The target was the head-tail adaptor protein of an unclassified Devosia.

Target sequence: MRAGSLDRTIEITRTTTAPNPEEPWVPGEPTTSTIATVRAQLMQQSTEEFMRTFGESQEIAVAFRIRYRDDVVLTDQIVYAGTTYDLLEIKEIGRRIGLELRAKAVS

Starting nanobody, numbered sequentially along the chain: QVQLQESGGGLVQPGGSLRLSCAASGSTFGLEIMGWYRQAPGKQRELVAAILTSGRTAYADSVKGRFTISRDNAKNTVYLQMNSLKPEDTAVYYCTALRFSDYRLYWGQGTQVTVSS

Predicted structure:
Amino acid sequence: MRAGSLDRTIEITRTTTAPNPEEPWVPGEPTTSTIATVRAQLMQQSTEEFMRTFGESQEIAVAFRIRYRDDVVLTDQIVYAGTTYDLLEIKEIGRRIGLELRAKAVS
Amino acid sequence: QVQLQESGGGLVQPGGSLRLSCAASGSTFGLEIMGWYRQAPGKQRELVAAILTSGRTAYADSVKGRFTISRDNAKNTVYLQMNSLKPEDTAVYYCTALRFSDYRLYWGQGTQVTVSS
């Protein structure tokens, strides 16, 4: 994966809920933080592929490729260009070369 | 920047019709996909219909046969003709547009549609 193709920037965010220390049986308020800001390639797809996905799942999906990292999980989110995306799939590219992150727009 | 302005919402009886409009202004080049989401109280926002610049359309199963999306590419305006309206169509309807080259997704502020006796 060439660095020049990583021409976008995305944030990877994580939401955690800590127990309330005085009432540990009650979930605490969720907290969202940025775990990484990384360079990414925006994977283009044909309009035919886009419309097929829309017709099957009724969602707007996008794929990003980033350099390999081992700390991204499916419950993480991506923020790109003001839109938040839920991760659908994390796919390793090559042998620890990169990740392809497929995600759907949620806001 | 793209600004989307919805109009045409309101109160209508079951079985009635409404036509929503949404005009895009600003840097509107390359808005390949325009469409509509809706969000009912307490529910997640759901995609209702989309239309490409070519005129190709897609619809949610819940609205097929009742809603028709169309667009005027010269005016950067998308329309949603809503027929045979049901109480379950009650929601805020949001216009959306996607610039395909950079996957920038734009949202309108929403227009309320209420279907009630």

All structures and binding outcomes described here were computed, and none was measured.

## Variant 1: CDR2 and CDR3

The first variant was A58->R + Y103->F + L105->Q. In the binder's CDR2, A58 lay against M51 and F54 of a target helix. In CDR3, Y103 touched target L42 and V62 and hydrogen-bonded to Q45, while L105 met target I60. Predicted binding was weaker, and the starting sequence remained the working design. No reliable pose emerged. Polar groups at two hydrophobic contacts, or the missing hydroxyl, could have been responsible.

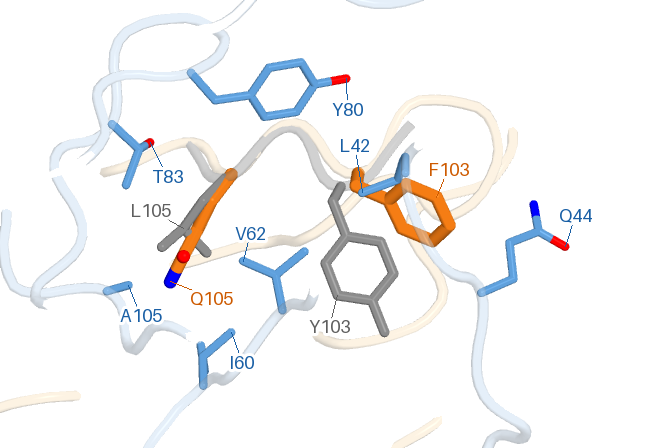
Y103->F + L105->Q overlaid on the earlier pose near target L42, I60 and V62, with old side chains gray, new ones orange and target residues blue. Each close-up shows one of several predicted models, with close polar atoms joined by dashes; the text counts only contacts that most of the models share.

## Variant 2: Two ring substitutions

A58->F + Y103->H altered the same helix contact and the tyrosine beside target L42, Q45 and V62. Predicted affinity fell, so neither change was kept. The binder could not be placed with confidence, and the two effects could not be separated.

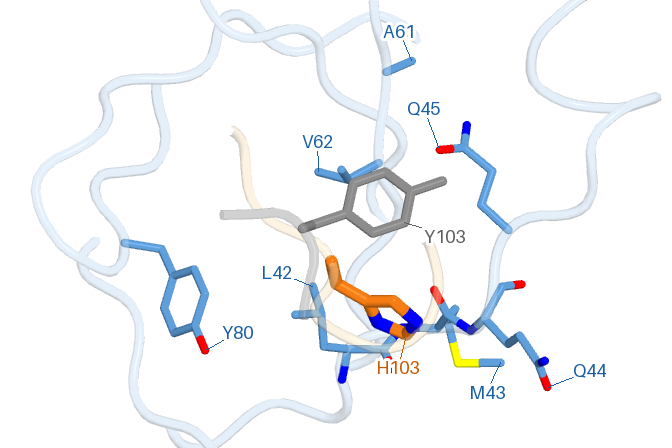
Y103->H near target L42, Q45 and V62.

## Variant 3: Position 58 alone

A58->F by itself replaced the methyl group facing target M51 and F54. This variant was expected to be a weaker binder and was dropped. Its pose was too uncertain to show why, but phenylalanine alone could evidently account for the previous decline.

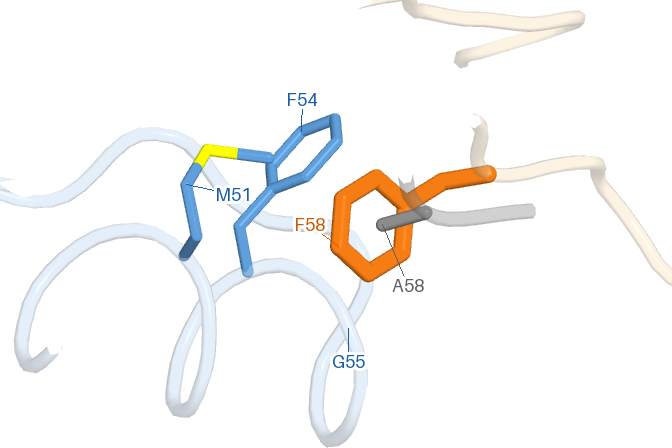
A58->F beside target M51, F54 and G55.

## Variant 4: Positions 50, 100 and 102

Next came A50->I + F100->M + D102->Q. In CDR2, A50 touched target F54. In CDR3, F100 rested on target S46, T47 and F50, and the backbone of D102 hydrogen-bonded to Y80. Predicted binding was stronger, and this became the working design.

Binder I50 now reached target F50, M51 and F54, while M100 retained only T47 and Q102 preserved the backbone bond. The binder's framework gained hydrogen bonds from Q44 to target D86 and from W107 to T83, although Y103 lost its bond to target Q45. Fuller hydrophobic coverage of the helix plausibly helped, but no change was isolated.

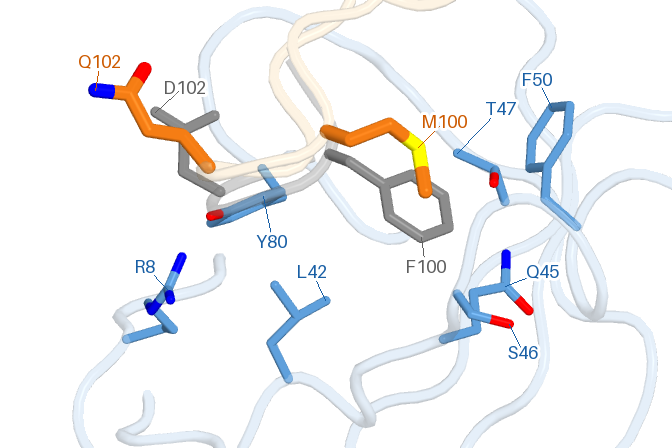
F100->M + D102->Q near target T47, F50 and Y80.

## Variant 5: Position 102

Q102->D restored the original residue where the binder's backbone bonded to target Y80. Predicted affinity was essentially unchanged, and Q102 stayed. The bond survived, as suits a main-chain interaction, which suggested that the preceding gain owed more to position 50 or 100.

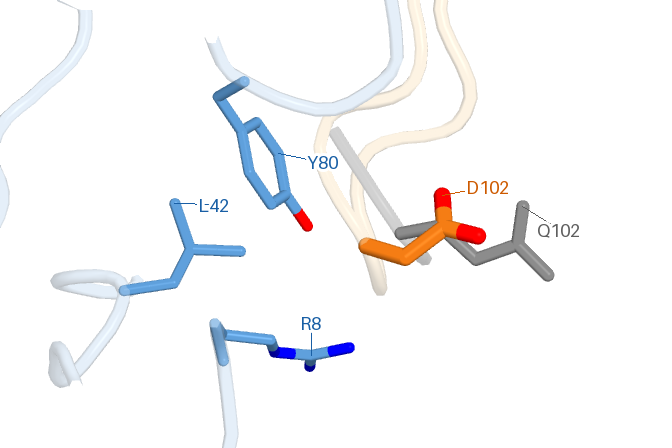
Q102->D near target R8, L42 and Y80.

## Variant 6: Position 56

R56->V shortened a CDR2 side chain that lay against target M51. The change was predicted to weaken binding sharply and was discarded. No dependable pose resulted. Arginine's long aliphatic stem may have covered the methionine in a way valine could not, or its charge may have mattered.

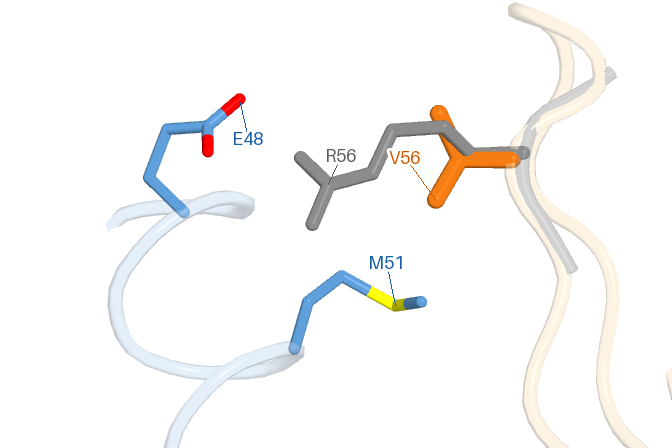
R56->V overlaid on the earlier pose near target E48 and M51.

## Variant 7: Two CDR3 side chains

In M100->L + Y103->H, the outgoing methionine touched target T47. The tyrosine by then contacted target L42, I60 and V62 and bonded to the backbone of A61. The pair was superior by the score, and both changes were carried forward.

L100 reached target Q45, T47 and F50. H103 kept L42 and V62 and added packing and a hydrogen bond with Y85. A compact polar ring seemed to suit these strand residues, though the leucine's broader contact could equally have supplied the gain.

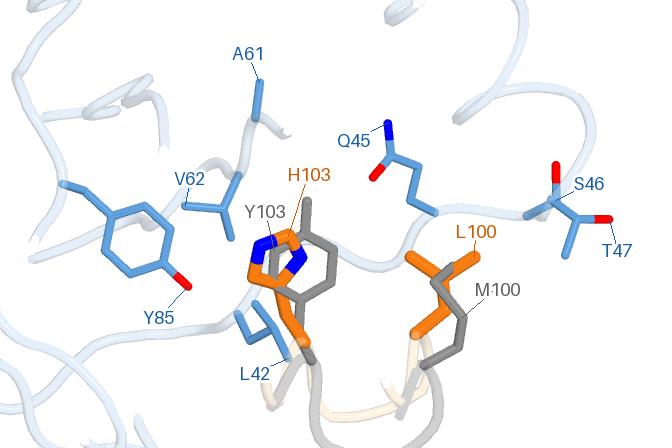
M100->L + Y103->H among target L42, T47, V62 and Y85.

## Variant 8: Position 58 revisited

A58->W enlarged an alanine that now touched only target F54. Predicted affinity rose, and W58 joined the working design. The indole lay against both F54 and the target's loop residue Q58, and binder L52 gained contact with T47, although binder D61 lost a hydrogen bond to target Q58. The broad ring probably covered more surface. Since phenylalanine had fared poorly in the starting design, either the particular ring or the altered surroundings mattered.

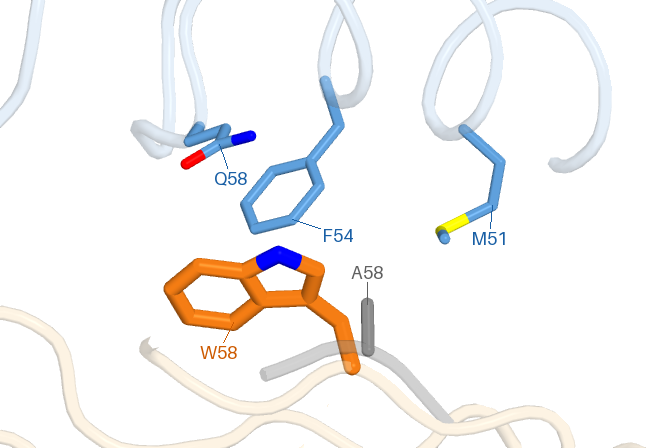
A58->W beside target M51, F54 and Q58.

## Variant 9: Positions 50, 58 and 98

I50->M + W58->V + L98->W changed three residues facing the helix. Binder I50 touched target F54, W58 touched F54 and Q58, and L98 in CDR3 touched F50. Predicted binding was much weaker, and the working design stood.

M50 kept F54, V58 exchanged target Q58 for M51, and W98 spread from F50 to I60 and V62. The binder's hydrogen bonds to target Y80 and Y85 disappeared. Bulk at 98 may have displaced CDR3, but losing W58 could also have contributed.

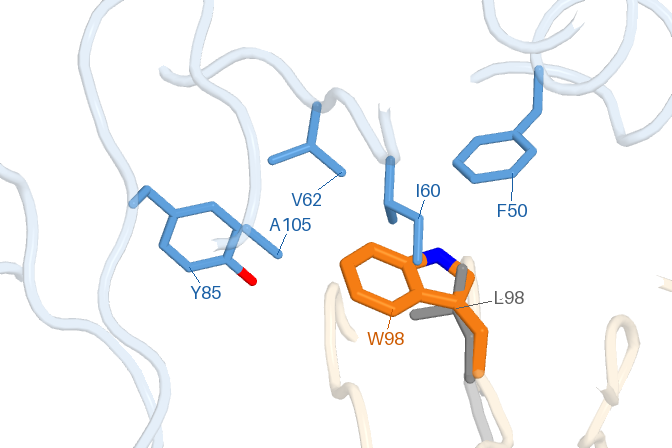
L98->W near target F50, I60, V62 and Y85.

## Variant 10: Positions 50, 52 and 101

I50->L + L52->I + S101->N involved the binder's contact with target F54, a CDR2 leucine spanning T47 and M51, and a CDR3 backbone bond to target Q44. Predicted affinity fell steeply, and all three were set aside. L50 and N101 preserved their predecessors' contacts, but I52 lost T47. Binder L105 and W107 also lost their hydrogen bonds to target T83, hinting at a wider shift.

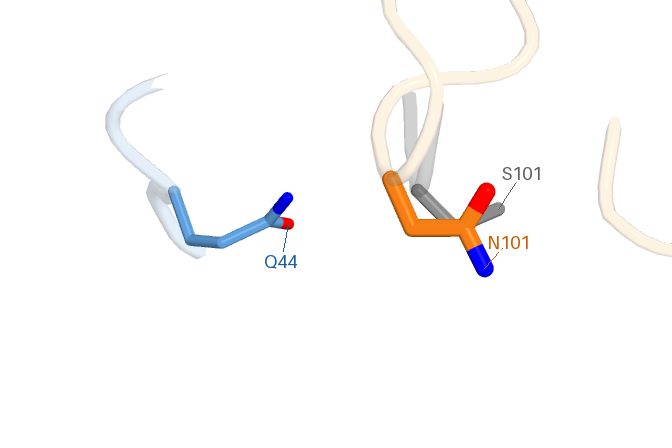
S101->N beside target Q44.

## Variant 11: Position 52 alone

L52->I tested just the residue bridging target T47 and M51. It was far inferior by the score, so leucine remained. Again only M51 was touched, and both bonds to target T83 vanished. This change sufficed to reproduce a large loss, perhaps because branching nearer the backbone fitted the helix poorly.

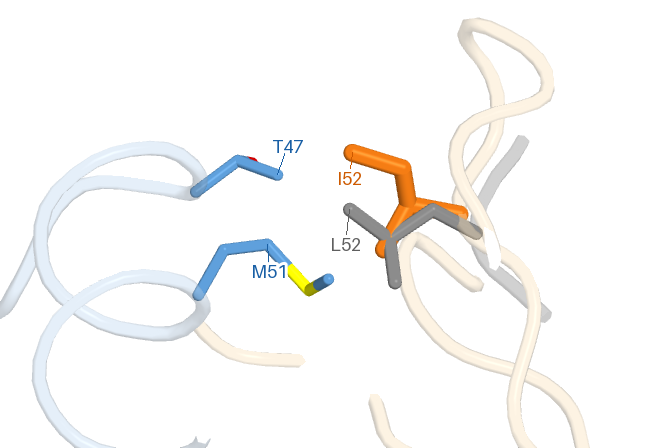
L52->I beside target T47 and M51.

## Variant 12: Another residue at 52

L52->W put an aromatic ring at the same contact with target T47 and M51. The variant was expected to be a much weaker binder and was not retained. It had no trustworthy pose. Together with the isoleucine result, this implied that the site required leucine's shape as well as its hydrophobicity.

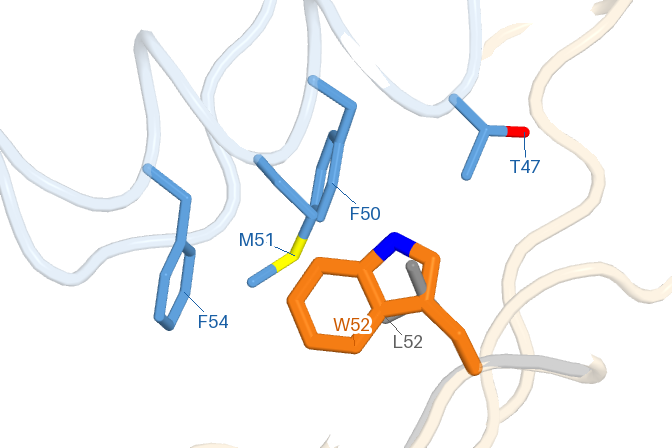
L52->W overlaid on the earlier pose near target T47, F50, M51 and F54.

## Variant 13: Position 33

I33->P replaced the CDR1 residue resting on target F50. Predicted binding was far weaker, and I33 was kept. Proline still touched F50, but the binder lost its T83 hydrogen bonds and the contact between R104 and target A81. Proline's constrained backbone may have altered how the whole binder sat.

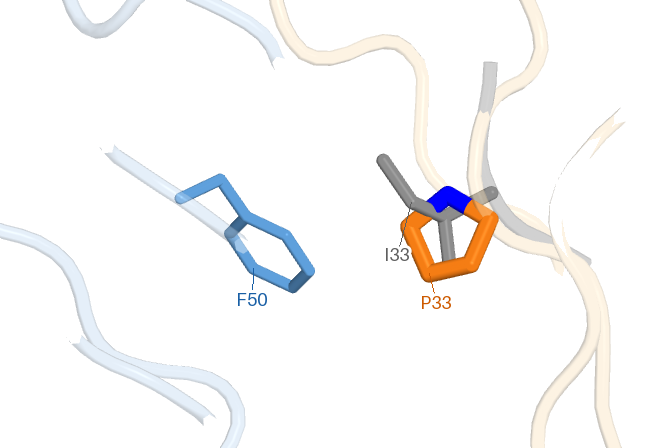
I33->P beside target F50.

## Variant 14: CDR1 and CDR2

In E32->L + I33->V + W58->F, binder E32 had only grazed target T47, I33 lay on F50, and W58 covered F54 and Q58. The combination was predicted to weaken binding greatly and went no further. With no credible pose, the cause stayed open, though smaller side chains at 33 and 58 may have left the helix less well covered.

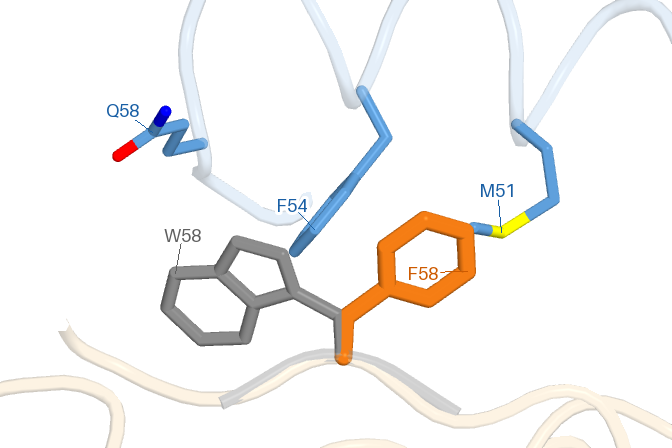
W58->F overlaid on the earlier pose near target M51, F54 and Q58.

## Variant 15: Position 98 alone

L98->Y exchanged another residue in contact with target F50. Predicted affinity dropped markedly, leaving the working design as it was. Tyrosine reached target F50 and I60, while binder H103 left Y85 and bonded to the backbone of target M43. The same switch had accompanied W98, suggesting that large rings here pushed the histidine from its preferred partner.

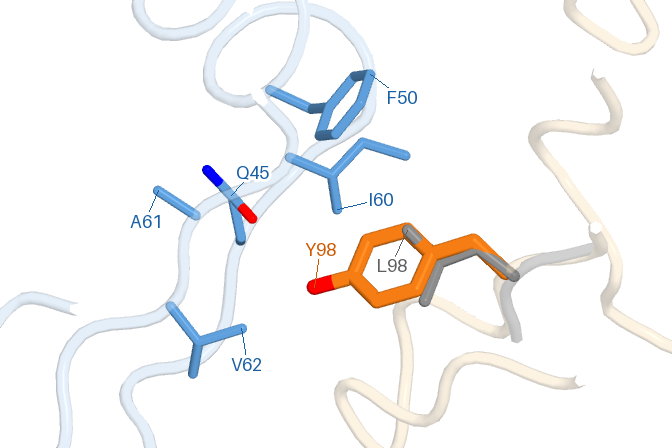
L98->Y near target F50, I60 and V62.

## Variant 16: Position 104

R104->L removed a CDR3 arginine that touched the target's loop residue A81 and hydrogen-bonded to its backbone. Predicted binding was about the same, and the change was not adopted. Leucine leaned on target Y80 instead, so the charge and hydrogen bond appeared replaceable.

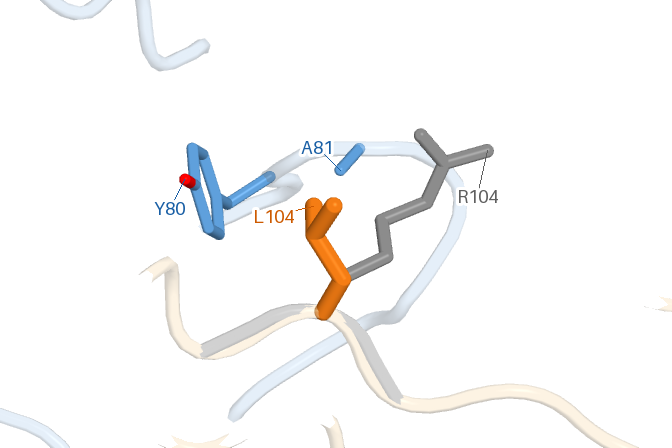
R104->L near target Y80 and A81.

## Variant 17: Another residue at 104

R104->I replaced the same arginine at target A81. This change was predicted to strengthen binding and was kept. Isoleucine stayed against A81 without the hydrogen bond. Its shape may have suited that small nonpolar residue, although the contacts alone did not explain its advantage.

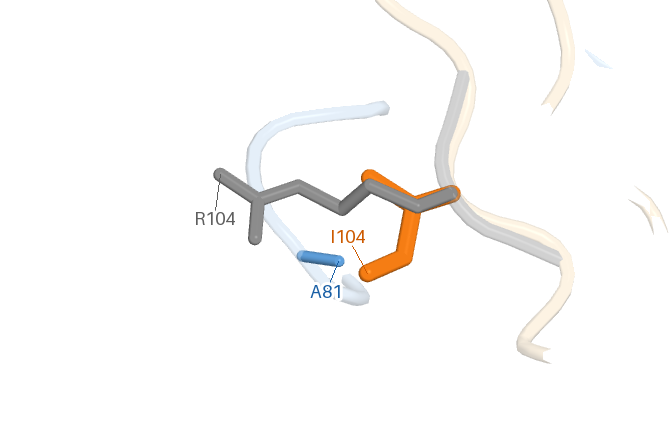
R104->I beside target A81.

## The resulting design

Variant 17 was the best overall, with a confidently modelled interface and far stronger predicted binding than the start. It carried A50->I + A58->W + F100->L + D102->Q + Y103->H + R104->I.

Final sequence: QVQLQESGGGLVQPGGSLRLSCAASGSTFGLEIMGWYRQAPGKQRELVAIILTSGRTWYADSVKGRFTISRDNAKNTVYLQMNSLKPEDTAVYYCTALRLSQHILYWGQGTQVTVSS

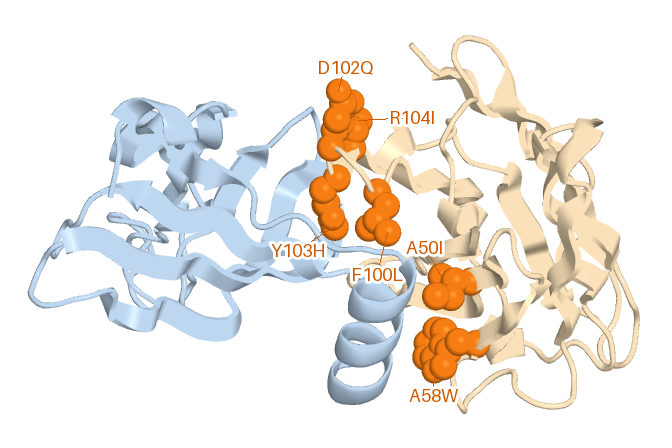
The final complex, with the target pale blue, the binder pale orange and side chains that differ from the start as orange spheres.

The predictions favored closely fitted, largely hydrophobic coverage of the target helix bearing T47, F50, M51 and F54. On the binder, that meant aliphatic I33, I50, L52, L98 and L100, a long R56 and a broad W58. Framework Y37 and L47 joined L105 in covering target I60.

Beside the helix, they favored a compact polar ring at binder 103 against target L42, V62 and Y85, and isoleucine at 104 against A81. Binder positions 101, 102 and 105 made backbone hydrogen bonds to target Q44, Y80 and T83, with W107 also bonding to T83. Position 102 accepted either glutamine or aspartate.

The changes to avoid, by these predictions, were isoleucine or tryptophan at 52, valine at 56, proline at 33, large aromatics at 98 and probably phenylalanine at 58. Extra local contact did not compensate when the hydrogen bonds to target T83 or Y85 were lost.